# A nanobody against a bacterial ankyrin repeat protein

A lone cysteine sits on a helix of the target, an ankyrin repeat domain-containing protein from the Terrabacteria group. Phenylalanines and isoleucines join it in a hydrophobic patch, with polar and acidic residues nearby. All structures and outcomes described here are computed, and none has been measured.

Target sequence: MNNKKRYPVLHTEEEIIQRLCFLIINKNTAEFEYRLNQGIDPNIKVEGTPILMIASQFSLIDIEDKRAFEIVQLLLRYGANPLETDLTGKNAIDLLLTESEKEEKQLQSLFPSFIPYQKREILSHVI

Starting nanobody (VHH): EVQLVESGGGLVQAGGSLRLSCVASGIPLGSFILAWYRQPPGNERDWVATILNSVTKYADSVKGRFTVSRDNAKNTLYLQMNSLEPEDTATYYCWDQKNNIWGQGTLVTVSS

Predicted complex (target, then binder):
Amino acid sequence: MNNKKRYPVLHTEEEIIQRLCFLIINKNTAEFEYRLNQGIDPNIKVEGTPILMIASQFSLIDIEDKRAFEIVQLLLRYGANPLETDLTGKNAIDLLLTESEKEEKQLQSLFPSFIPYQKREILSHVI
Amino acid sequence: EVQLVESGGGLVQAGGSLRLSCVASGIPLGSFILAWYRQPPGNERDWVATILNSVTKYADSVKGRFTVSRDNAKNTLYLQMNSLEPEDTATYYCWDQKNNIWGQGTLVTVSS
């Protein structure tokens, strides 16, 4: 058992934000889950934007890299609210609709039951 | 309406430095995932660097030579390029991932 690697303690909201952004960019799902399990607020905002929206935007850069979307799934599992809005009034659902609407309409015309996996996952967390 | 305008490109000798600027209008620059890409002549666009809040990440080919930064007061994203090599010759674009908008690009030519 290798217990030599411990994650640093984070004391301020600024330190938390910086670390979460670092974990998102580097797709470090293991430490991200550890931080959420330690009680970091999954609804934290970075300059007014919910961390869920940031993670969702990043996952769209490489839709085939599952680690980026795993961070989105972790946030949702720990209670991130996909209806929280940024400073323009948009939320994570609005982001996904905007990014894939044209492609989604094309696919739905050929395969009527198609919905992008990421959109379907986020929507399953809305009551 | 959001616009991104790159500037600062030009001709430079190998080993030299350039600082590129990307000025954003219509939205505050601090809105999130901002990136630099480059398109070498006859090739696809390649990712160069990303900035999210204060956290940066770089492609292996530019790590240690390029630095991305921003100035929120000037609504500007910067790319400082040091130790330039002929392989860095490309049109450089800034990208706002949230709005999926690109600038028009600024050409960097590195001569040996």

Numbering runs sequentially along each chain and follows no antibody scheme. In the starting model, the binder's CDR2 covers the cysteine, C21, with L52 and V55, while its CDR1 rests I33 on target Q57 and F58. CDR3 reaches target Q57, I61 and D86. Each candidate is compared with its parent, the best design up to that point.

## V55W and K57S

With V55W and K57S in CDR2, the candidate ranks worse. The parent's V55 lies against target C21, F22 and I25, and its K57 also leans on I25. The candidate cannot be placed reliably, so its contacts are unknown. Tryptophan may be too bulky here, or serine too short to reach.

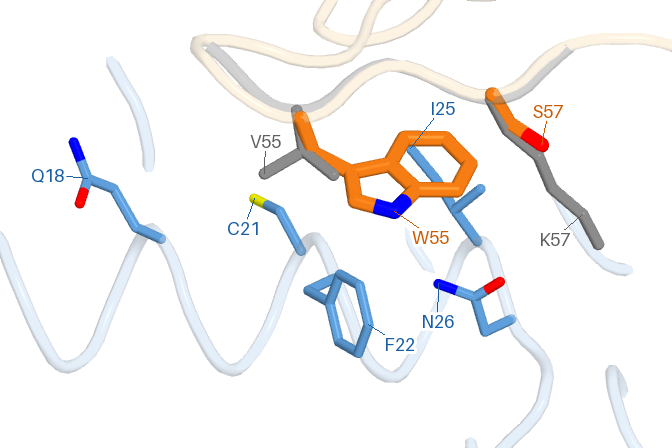
V55W and K57S laid onto the parent's pose near target C21, F22 and I25, with old side chains gray, new ones orange and target residues blue. In every panel, a dashed line is a polar contact in that particular model; the text counts only contacts that most of the models share.

## F32I and L52F

Pairing F32I in CDR1 with L52F in CDR2 also ranks worse. In the parent, F32 only grazes target T49, whereas L52 nestles among target C21, I25 and I54. No dependable binding mode emerges. A rigid ring may fit poorly in the leucine's place, though the two replacements are not separated.

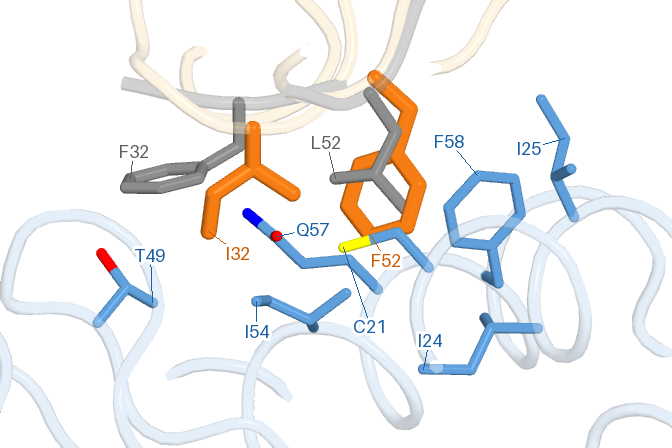
L52F and F32I, with target C21, I25, T49 and I54.

## F32I, I33R and N53L

The candidate carrying F32I, I33R and N53L ranks far worse. Before the change, binder I33 rests on target Q57 and F58, and binder N53, in CDR2, on target V46. Afterward the complex is too uncertain to read. Putting a charge where isoleucine meets an aromatic ring is a plausible cost.

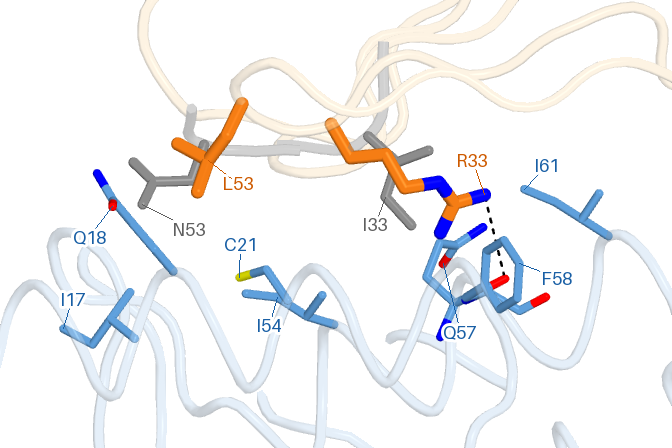
I33R and N53L, with target Q18, C21, Q57 and F58.

## F32S, N53L and V55S

Together, F32S, N53L and V55S rank worse, leaving the starting design as the parent. They replace binder side chains that touch target T49, V46 and the C21 patch, respectively, and yield no trustworthy geometry. Serine at 55 would offer a hydroxyl to a nonpolar surface, which may be part of the trouble.

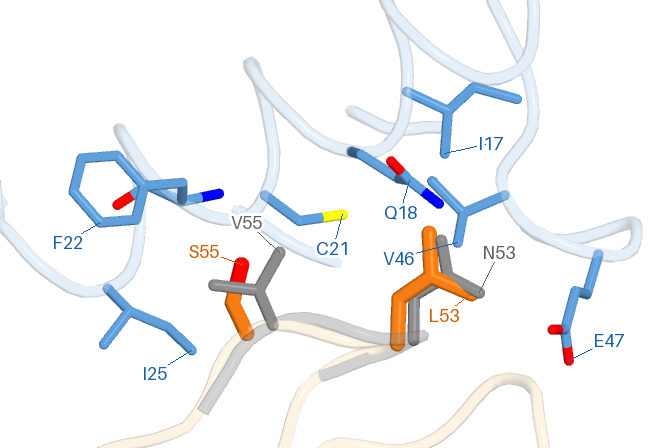
N53L and V55S near target C21, F22, I25 and V46.

## S31T and V55A

S31T in CDR1 and V55A leave the ranking about level and are not kept. Binder residue 31 trades a glancing contact with target T49 for one with E47. Alanine at 55 retains only target F22, but binder N53 now reaches C21 and binder L52 adds I24, so the neighbors may be compensating for the smaller side chain.

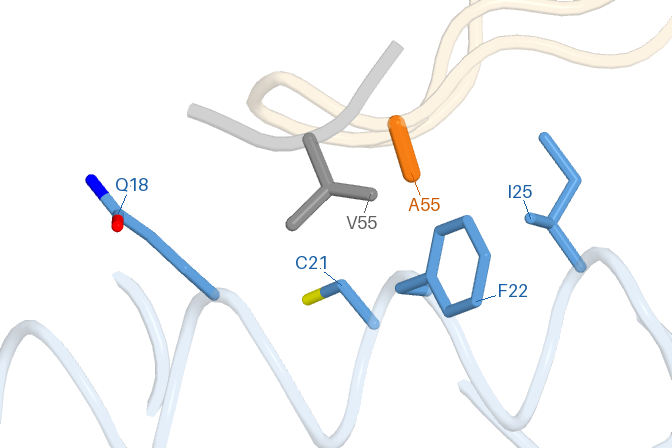
V55A beside target Q18, C21, F22 and I25.

## P28T

On its own, P28T in CDR1 ranks worse. The proline has no stable contact with the target, and the candidate's placement is uncertain, so contacts do not explain the result.

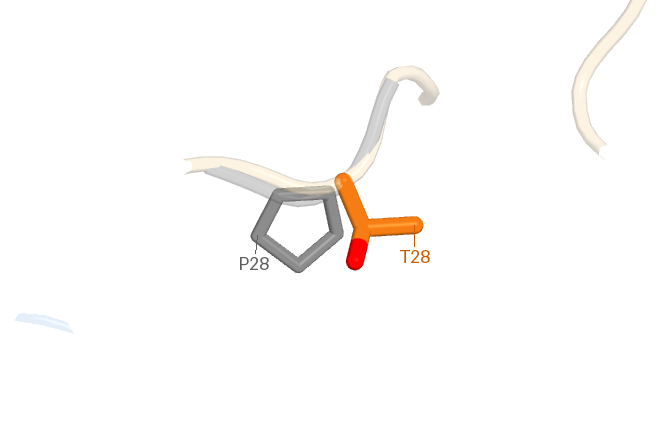
P28T, with no target residue close enough to be drawn.

## N53A, S54K and Q97R

N53A and S54K in CDR2, with Q97R in CDR3, rank better, and this candidate becomes the parent. Binder S54's hydrogen bond to target Q18 gives way to a salt bridge from K54 to target E14. Binder R97 keeps the glutamine's hydrogen bond to the target Q57 backbone and its packing on Q57 and I61, and adds L60.

In exchange, binder A53 only brushes target V46 and C21, and framework R70 loses its salt bridge to target E47. The reach of the two long basic side chains probably outweighs these losses, although no replacement is tested singly.

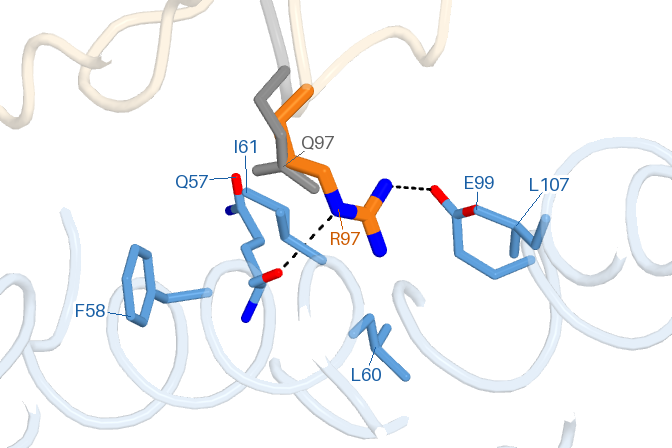
Q97R with target Q57, F58, L60 and I61.

## F32L, L52F and K57Y

Combining F32L, L52F and K57Y ranks far worse. This parent's F32 has no lasting contact, but its L52 sits among target C21, I24, I25 and I54, and its K57 lies on I25 and hydrogen-bonds to that residue's backbone. The candidate finds no convincing orientation, perhaps because two new rings crowd the same helix.

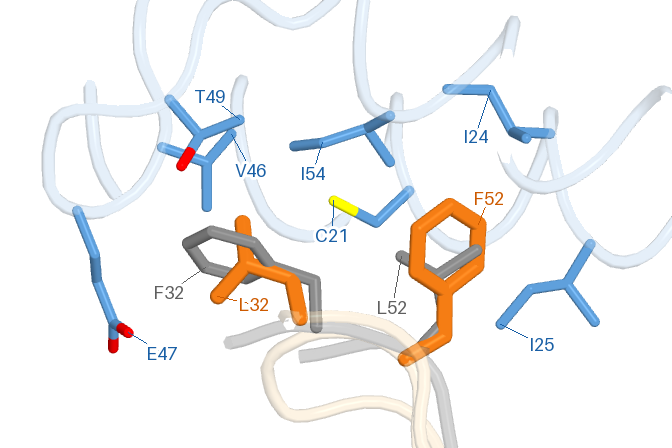
L52F and F32L, with target C21, I24, I25, V46 and I54.

## L29F and S31G

The CDR1 replacements L29F and S31G rank better and are carried forward. Neither leucine nor phenylalanine at 29 engages the target steadily, and residue 31 merely shifts a faint contact from target T49 to Q57. Elsewhere, binder L52 gains target F58, while binder R97 lets go of L60. The benefit looks indirect, possibly from a loop shape that glycine permits.

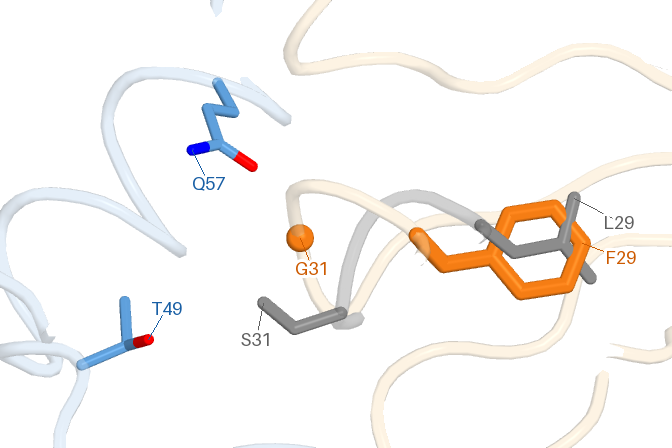
S31G and L29F, with target T49 and Q57.

## F32Y, I33S and K57I

With F32Y, I33S and K57I, the design ranks far worse. The parent's F32 now lies against target V46, E47, T49 and I54, its I33 against Q57 and F58, and its K57 against I25. The new contacts cannot be assigned with confidence. Shrinking I33 to a polar serine could well remove useful hydrophobic packing.

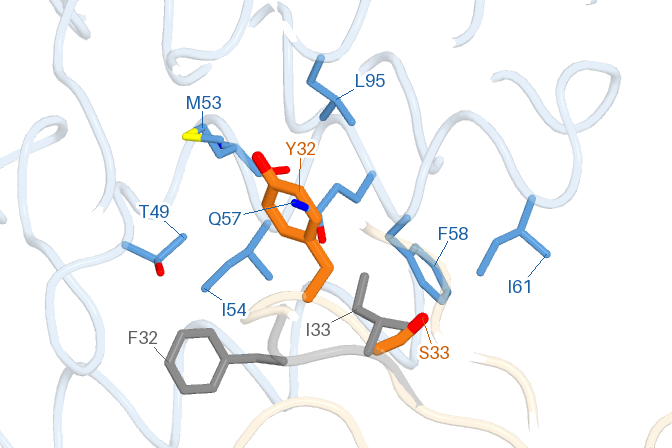
F32Y and I33S laid onto the parent's pose, near target T49, I54, Q57 and F58.

## L52W and K98G

L52W, joined by K98G in CDR3, ranks far worse. The parent's L52 is surrounded by target C21, I24, I25, I54 and F58, and its K98 lies along target Q57 and forms a salt bridge with D86. No reliable complex is predicted. Tryptophan likely overfills the leucine's space, and glycine has no side chain to offer the aspartate. Either could account for the drop.

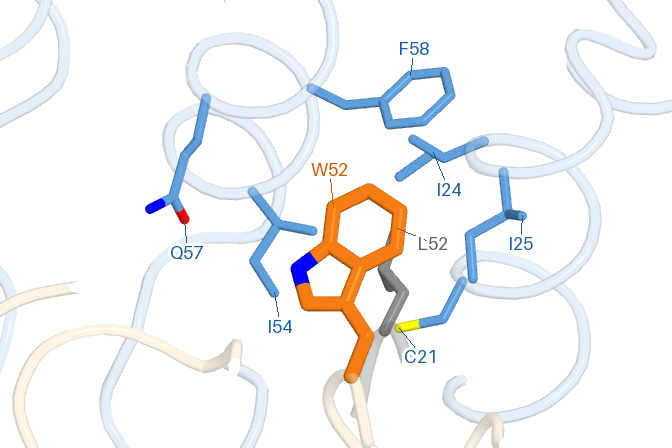
L52W among target C21, I24, I25, I54 and F58.

## F32L

F32L alone ranks about the same as the parent, which stays. Leucine gives up the ring's contacts with target V46, E47, T49 and I54, and CDR2 loses some packing. However, the binder's G31 backbone and N72 gain hydrogen bonds to target E47, and its V55 gains I25. The phenylalanine's packing thus seems exchangeable for other contacts.

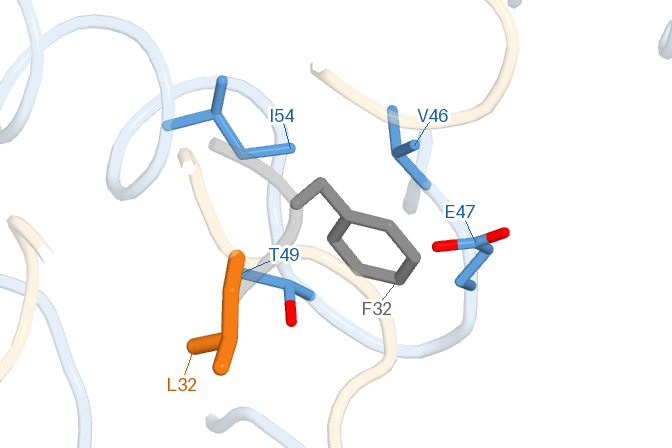
F32L beside target V46, E47, T49 and I54.

## N99T

The single CDR3 replacement N99T ranks better and joins the parent. The asparagine only skims target E99, and the threonine has no persistent partner on the target. The contacts leave this gain unexplained.

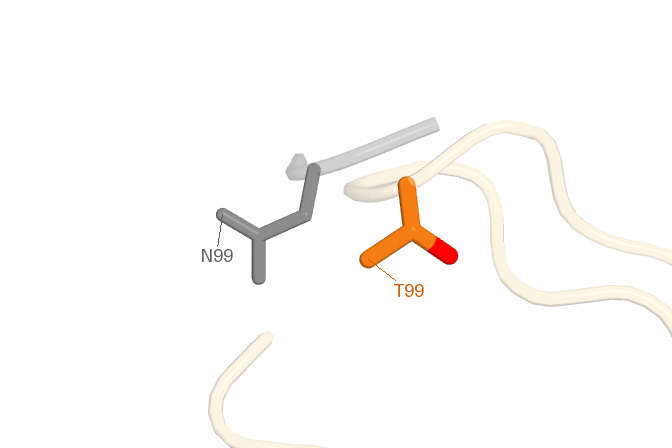
N99T, with no target residue near enough to appear.

## F32Y, T50Y and K57N

F32Y, with T50Y and K57N in CDR2, ranks far worse. The nanobody shifts: its Y32 keeps target T49, adds Q57 and hydrogen-bonds to D86, while residue 50 moves from target I25 to F58 and I61. Binder N57 still meets I25, but binder I33 loses target Q57, and L52 loses I24 and F58. The tyrosines may win their contacts at the expense of the overall fit.

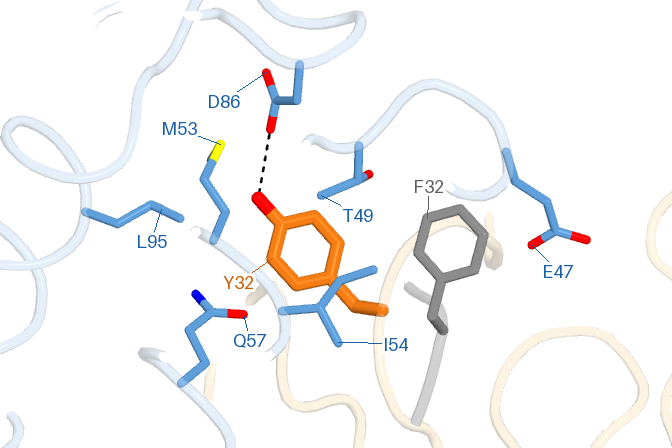
F32Y with target E47, T49, I54, Q57 and D86.

## P28T, L34V and K98R

The candidate with P28T, L34V and K98R ranks far worse. Binder positions 28 and 34, both in CDR1, make no steady target contact before or after. This parent's K98 only grazes target Q57, whereas arginine reaches T88. The nanobody moves, restoring its R70 salt bridge to target E47 but taking its F32 off V46, E47 and I54, apparently a poor trade.

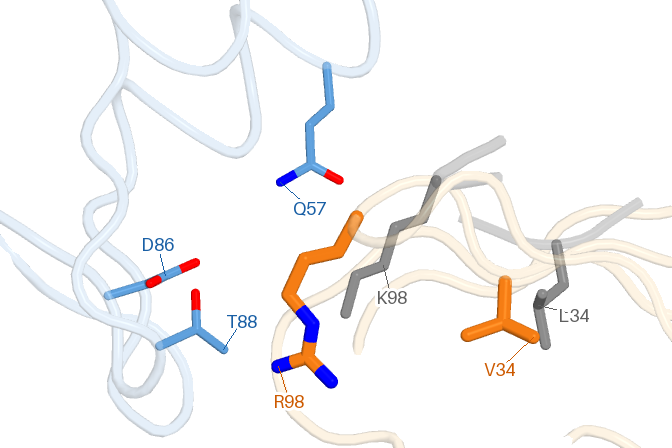
K98R and L34V, with target Q57, D86 and T88.

## F32L and R97D

Making F32L and R97D together ranks far worse. Binder L32 is again disengaged, and D97 keeps target I61 but loses Q57 as the binding orientation changes. Since F32L alone was neutral on a nearly identical parent, suspicion falls on the aspartate, which is short and brings a negative charge toward a site that already has several.

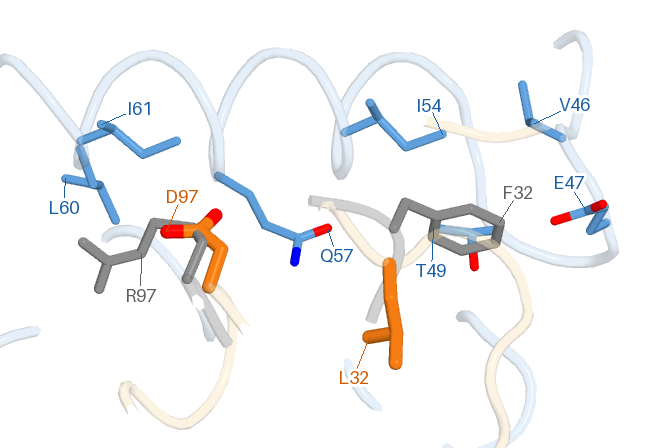
R97D and F32L, with target V46, E47, Q57 and I61.

## K98R

By itself, K98R ranks far worse. Where lysine brushes target Q57, arginine brushes Q57, D86, T88 and L95 without settling on any. The binder's G31, R70 and N72 gain polar contacts with target E47, but its F32 comes away from V46, E47 and T49. Both candidates pairing R98 with F32 lose packing from that ring, which suggests that the two side chains favor different arrangements.

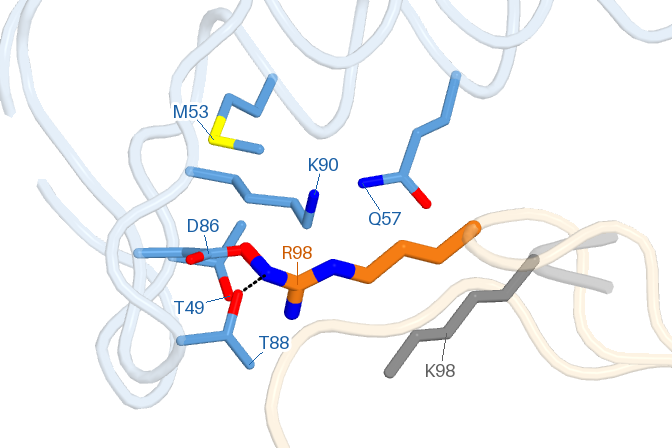
K98R near target Q57, D86, T88 and K90.

## F32L, V55A and W95Y

The combination of F32L, V55A and W95Y ranks far worse. Binder L32 loses the ring's contacts, and A55 holds target C21 and F22 but not I25. In CDR3, tyrosine at 95 fails to keep the tryptophan's contact with target I61. Binder K57 also ends up near target K27, a like charge. F32L and V55A each appeared in neutral candidates, so W95Y is a reasonable suspect, though the losses may simply add up.

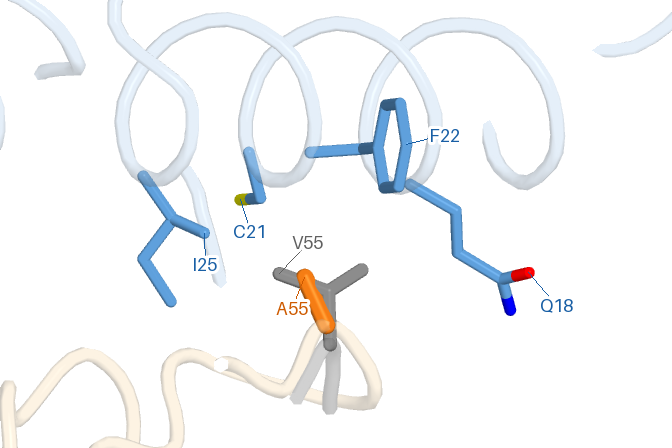
V55A against target Q18, C21, F22 and I25.

## P28T, F32R and K98R

P28T, F32R and K98R together rank better, and all three are kept. In place of the lysine's light touch on target Q57, binder R98 forms a salt bridge with D86, hydrogen-bonds to T88 and packs against L95, using both its charged tip and its length. Neither T28 nor R32 of the binder holds the target steadily. The F32 contacts and some CDR2 packing go, while the binder's G31 backbone hydrogen-bonds to target E47 and T49 and its I33 gains I54.

K98R fared badly both alone and with P28T and L34V, so replacing F32 may be what lets R98 settle. F32R is never tested alone, however, and the gain belongs to the combination.

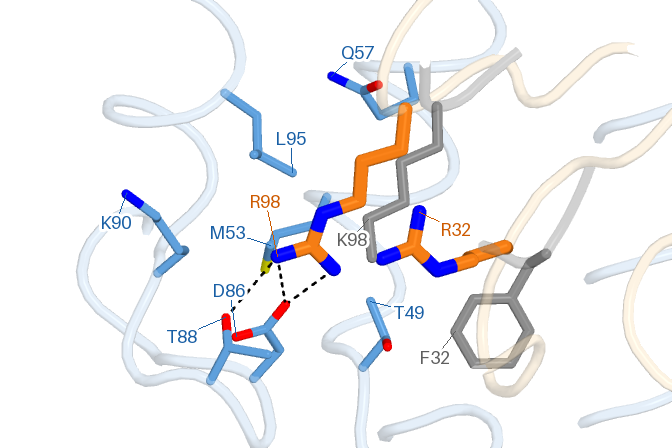
K98R and F32R, with target T49, D86, T88 and L95.

## The resulting design

This last candidate is the best overall and ranks far better than the start, with a confidently predicted interface. It carries P28T, L29F, S31G, F32R, N53A, S54K, Q97R, K98R and N99T.

Final sequence: EVQLVESGGGLVQAGGSLRLSCVASGITFGGRILAWYRQPPGNERDWVATILAKVTKYADSVKGRFTVSRDNAKNTLYLQMNSLEPEDTATYYCWDRRTNIWGQGTLVTVSS

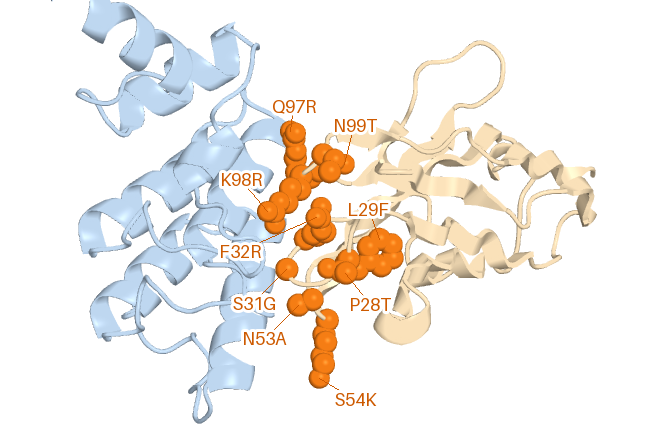
The whole final complex, with the target pale blue, the binder pale orange and the side chains that differ from the start as orange spheres.

## What this target wants from a binder

The predictions favor medium-sized aliphatic side chains at the hydrophobic center: binder L52 on target C21, I25 and I54, binder V55 on C21, F22 and I25, and binder I33 on I54, Q57 and F58. Beside them, the binder's W95 covers target I61, and its long K57 and R97 side chains lie over target I25 and N26, and Q57 and I61, respectively.

Around the rim, the models favor basic residues that reach the target's acids: binder K54 to E14, R70 to E47 and R98 to D86. The backbone of binder G31 adds hydrogen bonds to the target loop bearing E47 and T49.

The changes to avoid, judging mostly from combined replacements, are aromatics at binder positions 50, 52 and 55, a polar or charged residue at 33, an acid at 97 and a smaller ring at 95. Context matters too. Arginine at 98 is predicted to help only in the company of T28 and R32, and to hurt while F32 remains, so CDR1 and CDR3 are best judged together.